# Side-chain changes in a minibinder against a Chloroflexota diphosphokinase

The target is 2-amino-4-hydroxy-6-hydroxymethyldihydropteridine diphosphokinase from Chloroflexota.

Target sequence: MNHTVYLSLGSNLGHRAANLKQAVSMLPPQMRVTAKSRVYETPPWGYTEQEHFLNQVVKAATYLEPEPLLKHLKRLEVALGRKASFRYGPRLIDIDILFYDDLVFESPALTIPHPHVHERGFVLMPMMDIAPDFLHPLQKKSIRELVSMCSTAGIVPYAENPKSQGV

Starting minibinder: MKKTPEEMDKIFLEKLKKALEKAKRTQSEKDFRAAADVHTETLAYAVDTGALDKMPEYFEKSEELKKEMEKLFERLSQ

Here is the predicted structure of the unmutated complex.
Amino acid sequence: MNHTVYLSLGSNLGHRAANLKQAVSMLPPQMRVTAKSRVYETPPWGYTEQEHFLNQVVKAATYLEPEPLLKHLKRLEVALGRKASFRYGPRLIDIDILFYDDLVFESPALTIPHPHVHERGFVLMPMMDIAPDFLHPLQKKSIRELVSMCSTAGIVPYAENPKSQGV
Amino acid sequence: MKKTPEEMDKIFLEKLKKALEKAKRTQSEKDFRAAADVHTETLAYAVDTGALDKMPEYFEKSEELKKEMEKLFERLSQ
């Protein structure tokens, strides 16, 4: 198994934390999760009524090449949404590829590294939990450096029940 | 004529059993990847046809595949 990947998971519908846990549980057998960040929440900006996202990043090993990996992850998103009894129901989880080894790759369907990772606090803060010294292959900056250059205001570790911890 | 989800449950179950038995016998990465590819194919079918909750025997067996793949990943880690 030859490739290290970082995946961003996000949920803003239903039982958000449970959706993240279920998504991680469905990554085997194609992937082995080797690290998980804490779960983070972005509070409503501008006092909207929409649900906050919960976000988590995982590090995993996989044998899948980039485009087969994307295709597989998109099917997992659908599978997770369909557990809510609707064939065409709203998506409960977003799964994005942030990094695939140190690869720089672009096709009509897929861009690696993810084109906005270097400017999104809700990705960089979870990345700090598991890979602070990872070097962004295009920005040539560590995650630690990138997070210092990015707004993280309002992004906090998620704490559900008293027994909840990140990871 | 197209097969029912219940028929496909049995077809994919037999495919997985065969691939996993071979992988367990040979212990090769190639054969374990082939067994994991059966799961990818089955999930694609189940998602595309809305049959996820209609294939209980396959998905029960797939838990053994997940355990075996975990052992493989552990063996291959440096």

All structures and binding effects described here are computed, and none has been measured.

## Binder helices 2 and 3 against the target's loops

Round 1 introduces Arg33→Ser and Asp37→Asn into helix 2 of the starting binder, and predicted binding is sharply reduced. Originally, Arg33 rests against target Met1 and Tyr63, while Asp37 hydrogen-bonds to Tyr63. The variant has no reliable binding pose. Serine lacks arginine's reach and asparagine lacks aspartate's charge, so either could loosen the hold on the tyrosine.

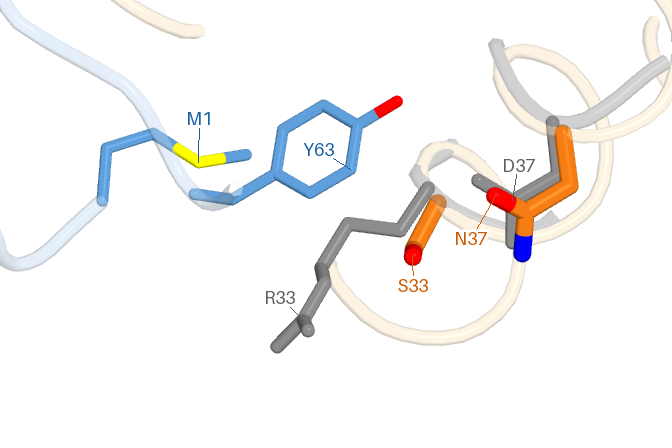
Arg33→Ser and Asp37→Asn near target Met1 and Tyr63, overlaid on the earlier pose, with old side chains gray, new ones orange and target residues blue. Each close-up shows one of several predicted models, with close polar atoms joined by dashes; a bond that most other predictions lack is treated as absent in the text.

Round 2 pairs Ala44→Arg in helix 2 with Phe73→Ile in helix 3. The predicted effect is strongly negative. Ala44 lies against target Arg75, and Phe73 covers target Met31, Arg32 and Ala61, but the variant cannot be placed with confidence. Two arginines side by side may repel, and isoleucine offers less flat surface than an aromatic ring.

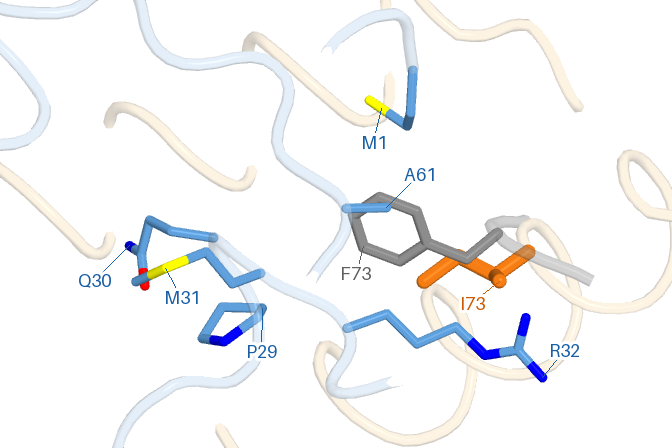
Phe73→Ile overlaid on the earlier pose, with target Met1, Pro29, Gln30, Met31, Arg32 and Ala61.

With Asp37→Leu and Glu70→Ala in round 3, predicted binding is reduced. Leucine cannot form Asp37's hydrogen bond and only grazes target Tyr63. In helix 3, alanine gives up Glu70's packing and salt bridge with target Arg32. Binder Phe73 gains contact with Tyr63, which apparently does not make up for these losses.

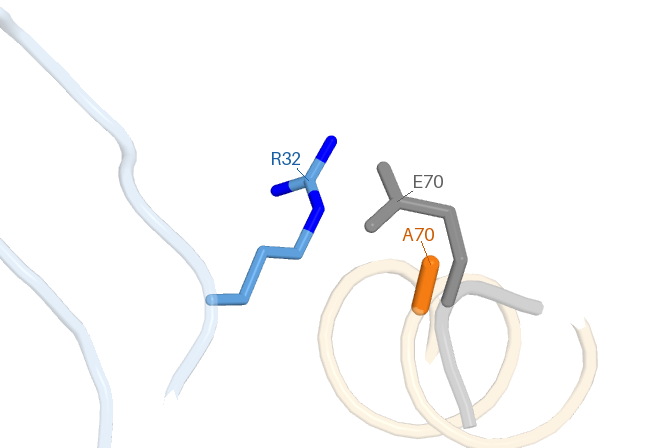
Glu70→Ala beside target Arg32.

Round 4 tests Ala36→Lys alone, and predicted binding is greatly reduced. This helix 2 alanine sits against target Tyr63 and makes a backbone hydrogen bond with target Gln30. With lysine, no dependable pose emerges. A backbone bond requires close approach, which a long, charged side chain probably obstructs.

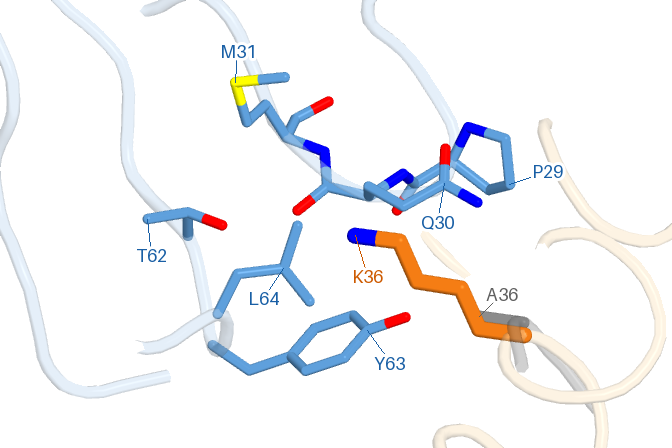
Ala36→Lys overlaid on the earlier pose, among target Pro29, Gln30, Met31, Thr62, Tyr63 and Leu64.

In round 5, Met69→Trp in helix 3 has a positive predicted effect, and the variant becomes the current lead. Methionine contacts target Pro29, whereas tryptophan spans both Pro29 and Tyr63. Binder Leu43 also comes to rest on target Leu76. Aromatic rings pair well with proline and tyrosine, so the wider coverage plausibly helps in this background.

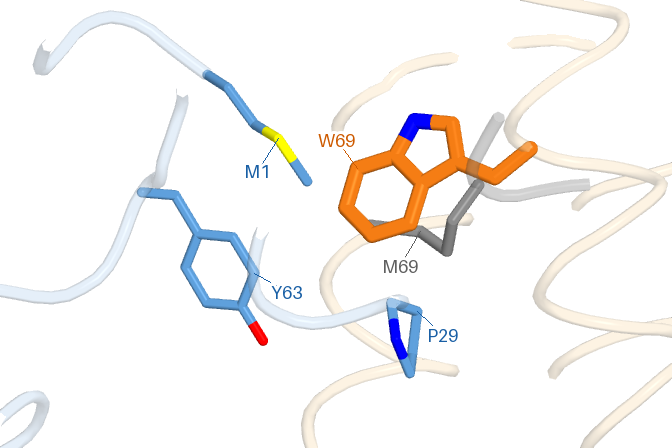
Met69→Trp with target Met1, Pro29 and Tyr63.

## Along binder helix 2

Round 6 applies Arg33→Ile and Asp48→Tyr to the Trp69 lead. Predicted binding is markedly reduced. In the lead, Arg33 leans on target Tyr63 and Asp48 forms a salt bridge with target Arg75, while the variant's pose is uncertain. Tyrosine cannot supply the negative charge, and isoleucine may be too short to replace arginine. Their separate costs are unknown.

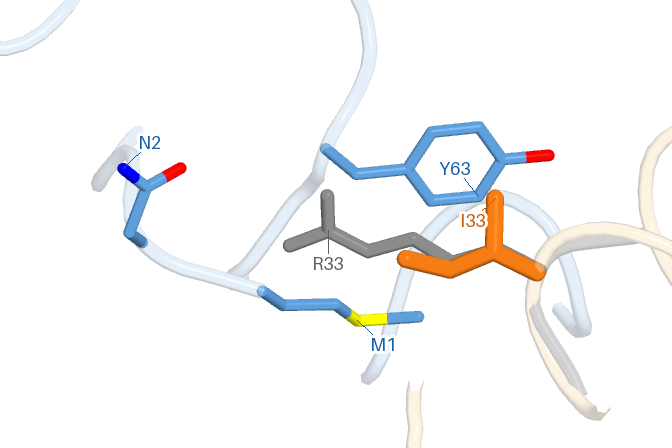
Arg33→Ile overlaid on the earlier pose, near target Met1, Asn2 and Tyr63.

Leu43→Phe and Phe73→Trp come together in round 7, and predicted binding is improved. Both are carried forward, along with Trp69. Leu43 contacts only target Leu76, but phenylalanine spreads across the target's helical residues Met26, His72, Arg75, Leu76 and Ala79. At binder position 73, the old and new rings both lie against target Arg32. Although the visible change is at position 43, this round cannot assign the gain to either mutation.

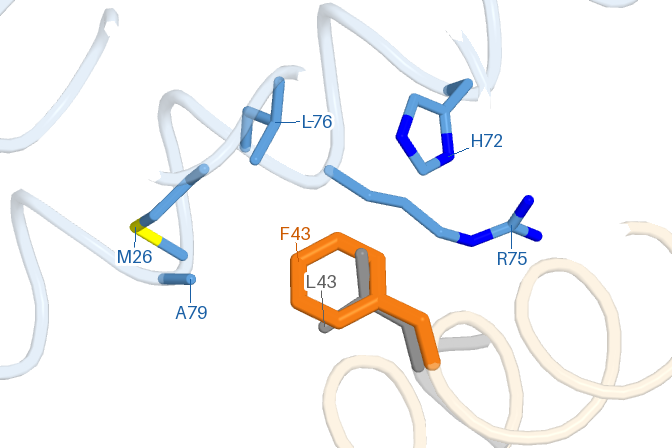
Leu43→Phe against target Met26, His72, Arg75, Leu76 and Ala79.

Round 8 makes the single mutation Glu29→Ile in helix 2, with a negative predicted effect. By now Glu29 only brushes target Met1 and Asn2, and isoleucine makes no persistent contact. The backbone hydrogen bond between binder Ala36 and target Gln30 also disappears. Glu29's faint contacts explain little, so the cost may come from a shift in how the helix sits.

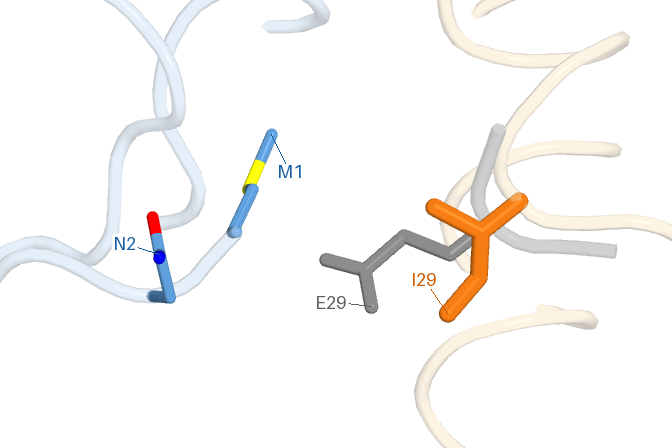
Glu29→Ile near target Met1 and Asn2.

For Asp37→Asn with Phe43→Leu in round 9, the predicted effect is large and negative. Asn37 retains the hydrogen bond to target Tyr63. Leu43 gives up phenylalanine's broad footprint, only skimming target His72 and Leu76, and binder Val47 loses contact with target Arg75. Thinner packing could be responsible, but so could a neutral amide accepting the hydrogen bond less strongly than a carboxylate.

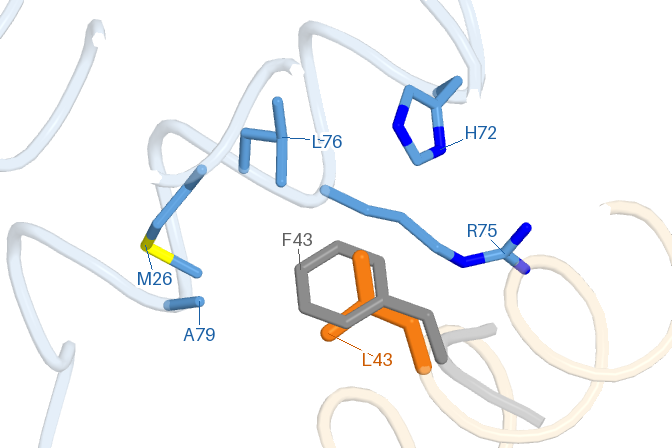
Phe43→Leu with target Met26, His72, Arg75, Leu76 and Ala79.

## Binder helix 3 and its neighbors

Round 10 combines Phe43→Leu with Trp69→Met, and predicted binding is improved. The new lead thus has both starting residues back and keeps Trp73. Leu43 sits on target Arg75 and Leu76, and Met69 holds target Pro29 without reaching Tyr63. Binder Leu65 leaves Pro29, but Glu70 gains target Pro28, and Trp73 extends onto target Gln30 and Thr62.

Shedding bulk may let helix 3 settle in a way that suits Trp73, which would explain why Trp69 is useful beside Phe73 yet dispensable here. The result also casts suspicion on Asn37 in round 9, although those variants differ at position 69 too.

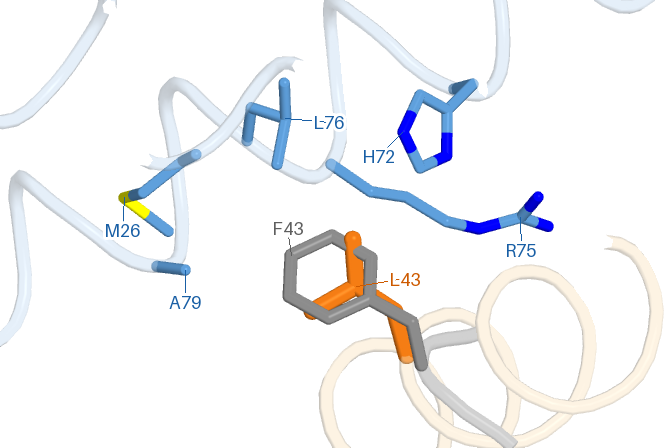
Phe43→Leu beside target Met26, His72, Arg75, Leu76 and Ala79.

Round 11 brings Lys66→Glu and Met69→Leu into helix 3. Predicted binding is reduced. Both positions contact target Pro29 before and after, and binder Phe32 gains contact with target Tyr63, so the contacts do not account for the decline. The charge reversal and leucine's less adaptable, branched shape are both possible causes.

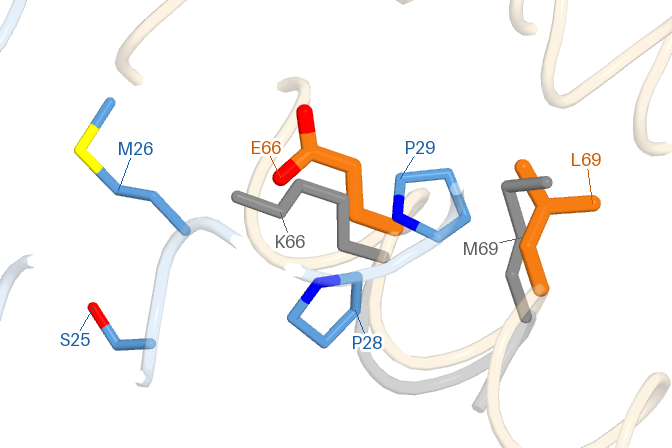
Lys66→Glu and Met69→Leu near target Ser25, Met26, Pro28 and Pro29.

When round 12 combines Asp37→Val and Lys66→Leu, the predicted effect is strongly negative. Asp37 both packs and hydrogen-bonds with target Tyr63, whereas valine has no lasting target contact. Leu66 stays on target Pro29 as lysine did, and binder Phe32 joins it there, but Trp73 loses target Thr62. Position 37 is the likelier cause, since valine cannot accept a side-chain hydrogen bond and is also poorly suited to a helix.

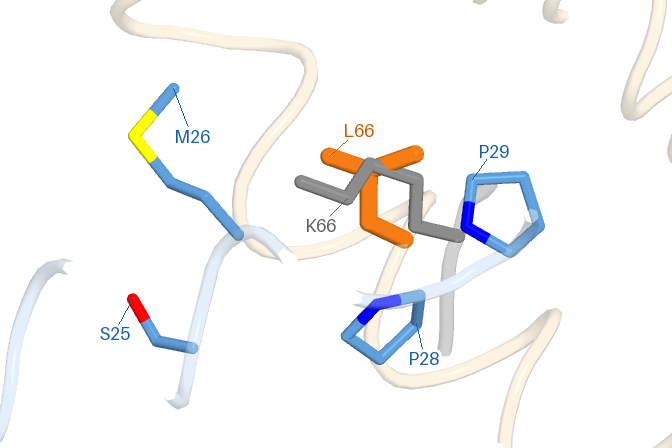
Lys66→Leu with target Ser25, Met26, Pro28 and Pro29.

## Around target Tyr63, Arg82 and Gln30

Round 13 tests Asp37→Thr with Leu52→Ile, the latter in the binder loop after helix 2. Predicted binding is reduced. Despite its hydroxyl, threonine makes no hydrogen bond to target Tyr63 and hardly reaches it. Isoleucine keeps Leu52's contact with target Ala79 but loses Arg82.

Elsewhere, binder Leu43, Glu70 and Trp73 part from target Arg75, Pro28 and Gln30, respectively, while Leu65 gains Pro29 and Trp73 gains Pro28. The two new side chains branch close to the backbone, and either may fit less well.

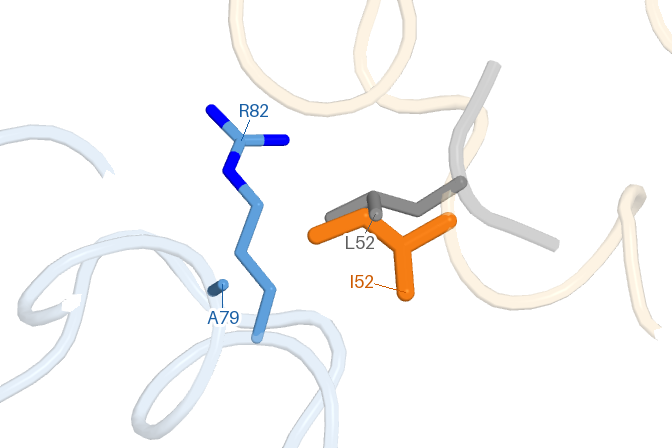
Leu52→Ile beside target Ala79 and Arg82.

After Arg33→Lys and Thr40→Ile in round 14, predicted binding is essentially unchanged, and the current lead is retained. Lysine preserves arginine's contact with target Tyr63 and adds Met1. In helix 2, isoleucine trades Thr40's hydrogen bond to target Gln30 for packing against Gln30 and Leu64. Both swaps may be tolerated, or their effects may cancel.

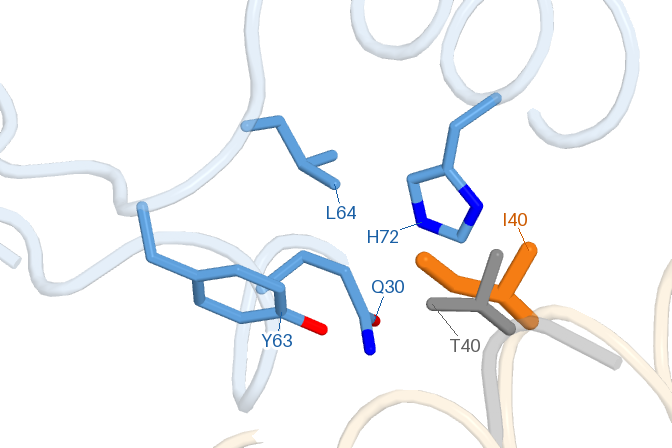
Thr40→Ile among target Gln30, Tyr63, Leu64 and His72.

## Binder positions 70, 43 and 73

Round 15 shortens one side chain through Glu70→Asp, and predicted binding is steeply reduced. Glutamate rests on target Pro28, but aspartate has no stable contact. Binder Trp73 loses target Gln30 and Ala61, and Leu43 loses target Arg75, although Leu65 regains Pro29. Because the charge is conserved, length appears to matter here, consistent with the Ala70 variant in round 3.

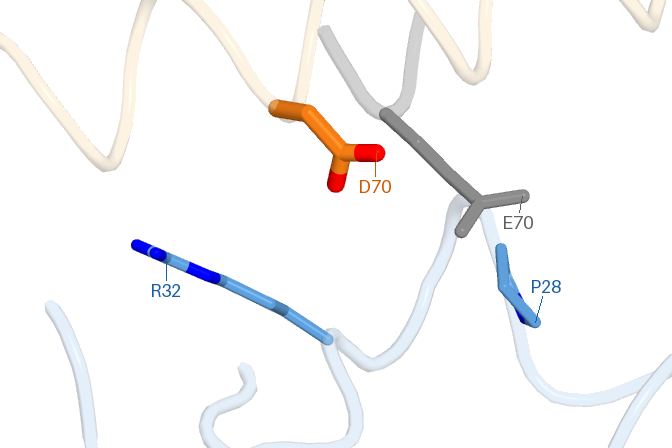
Glu70→Asp with target Pro28 and Arg32.

Round 16 joins Glu29→Arg to Leu43→Ser, with a large negative predicted effect. In the lead, Glu29 is only marginally in touch with target Met1 and Asn2, while Leu43 lies on target Arg75 and Leu76. The variant finds no convincing pose. Small, polar serine probably leaves that nonpolar patch uncovered, though the charge reversal at position 29 may contribute.

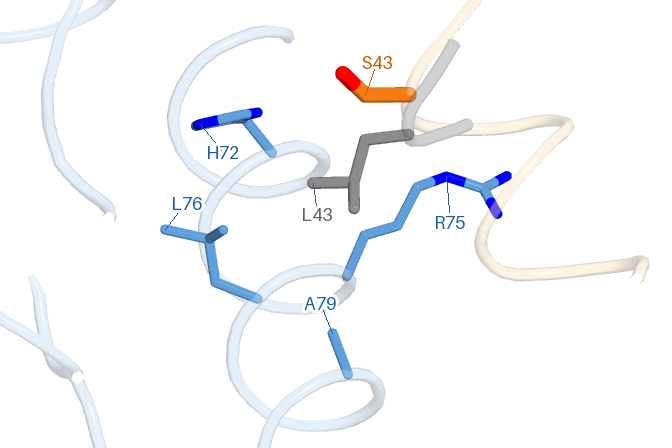
Leu43→Ser near target His72, Arg75, Leu76 and Ala79.

With Arg33→Lys and Trp73→Arg in round 17, predicted binding is severely reduced. The lead's Arg33 contacts target Tyr63, and its Trp73 covers target Asn2, Pro29, Gln30, Met31, Arg32, Ala61 and Thr62. No trustworthy pose remains in the variant. Since Lys33 appears without net loss in round 14, Arg73 is the stronger suspect: it removes a broad ring and brings positive charge toward target Arg32.

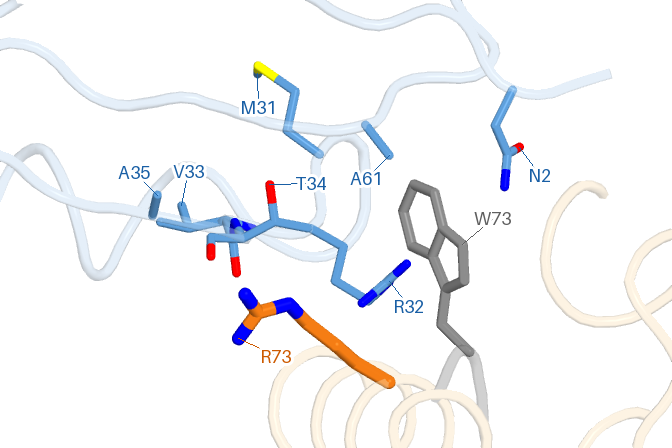
Trp73→Arg overlaid on the earlier pose, with target Asn2, Met31, Arg32, Val33, Thr34, Ala35 and Ala61.

Round 18 tests Leu43→Ala by itself. The predicted effect is strongly negative, and the complex is no longer modelled with confidence. Alanine suits a helix but is probably too short to replace leucine against target Arg75 and Leu76. Together with the serine and phenylalanine variants, this suggests that position 43 needs substantial nonpolar bulk.

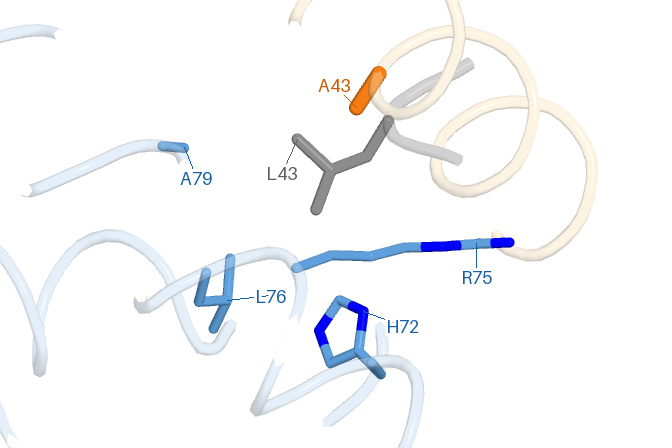
Leu43→Ala beside target His72, Arg75, Leu76 and Ala79.

## The whole interface

The best design overall is the lead from round 10: MKKTPEEMDKIFLEKLKKALEKAKRTQSEKDFRAAADVHTETLAYAVDTGALDKMPEYFEKSEELKKEMEKLWERLSQ

Its predicted binding is greatly improved over the start, and its interface is modelled with confidence. Because positions 43 and 69 have reverted, Phe73→Trp is the only remaining mutation, so this comparison isolates its benefit.

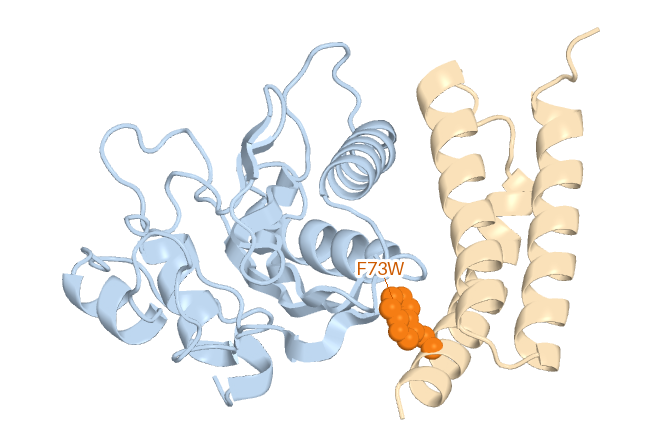
The final complex, with the target pale blue, the binder pale orange and the side chain that differs from the start as orange spheres.

## What the target asks of a binder

The predictions favor tryptophan at binder position 73, spread across the target's Pro29–Arg32 stretch and neighboring Ala61 and Thr62. In the same helix, they favor the reach of Glu70 toward target Pro28, with Lys66 and Met69 against target Pro29. Alongside Trp73, leucine at 43 and methionine at 69 are preferred to the bulkier phenylalanine and tryptophan pair.

Around target Gln30 and Tyr63, the predictions favor a small Ala36, a hydrogen-bonding Asp37 and a long arginine or lysine at 33. Every variant replacing Asp37 has reduced predicted binding, though each also carries another mutation. Position 40 appears to accept threonine or isoleucine.

Against the target helix bearing Arg75, the favored design uses nonpolar Leu43, Ala44, Val47 and Leu52. Binder Asp48 and Asp53 form salt bridges with target Arg75 and Arg82, respectively, although neither is tested alone.

The clearest changes to avoid, each predicted to reduce binding on its own, are lysine at 36, alanine at 43, aspartate at 70 and isoleucine at 29. Paired mutations also argue, less directly, against arginine at 44 or 73, where it would face an arginine of the target.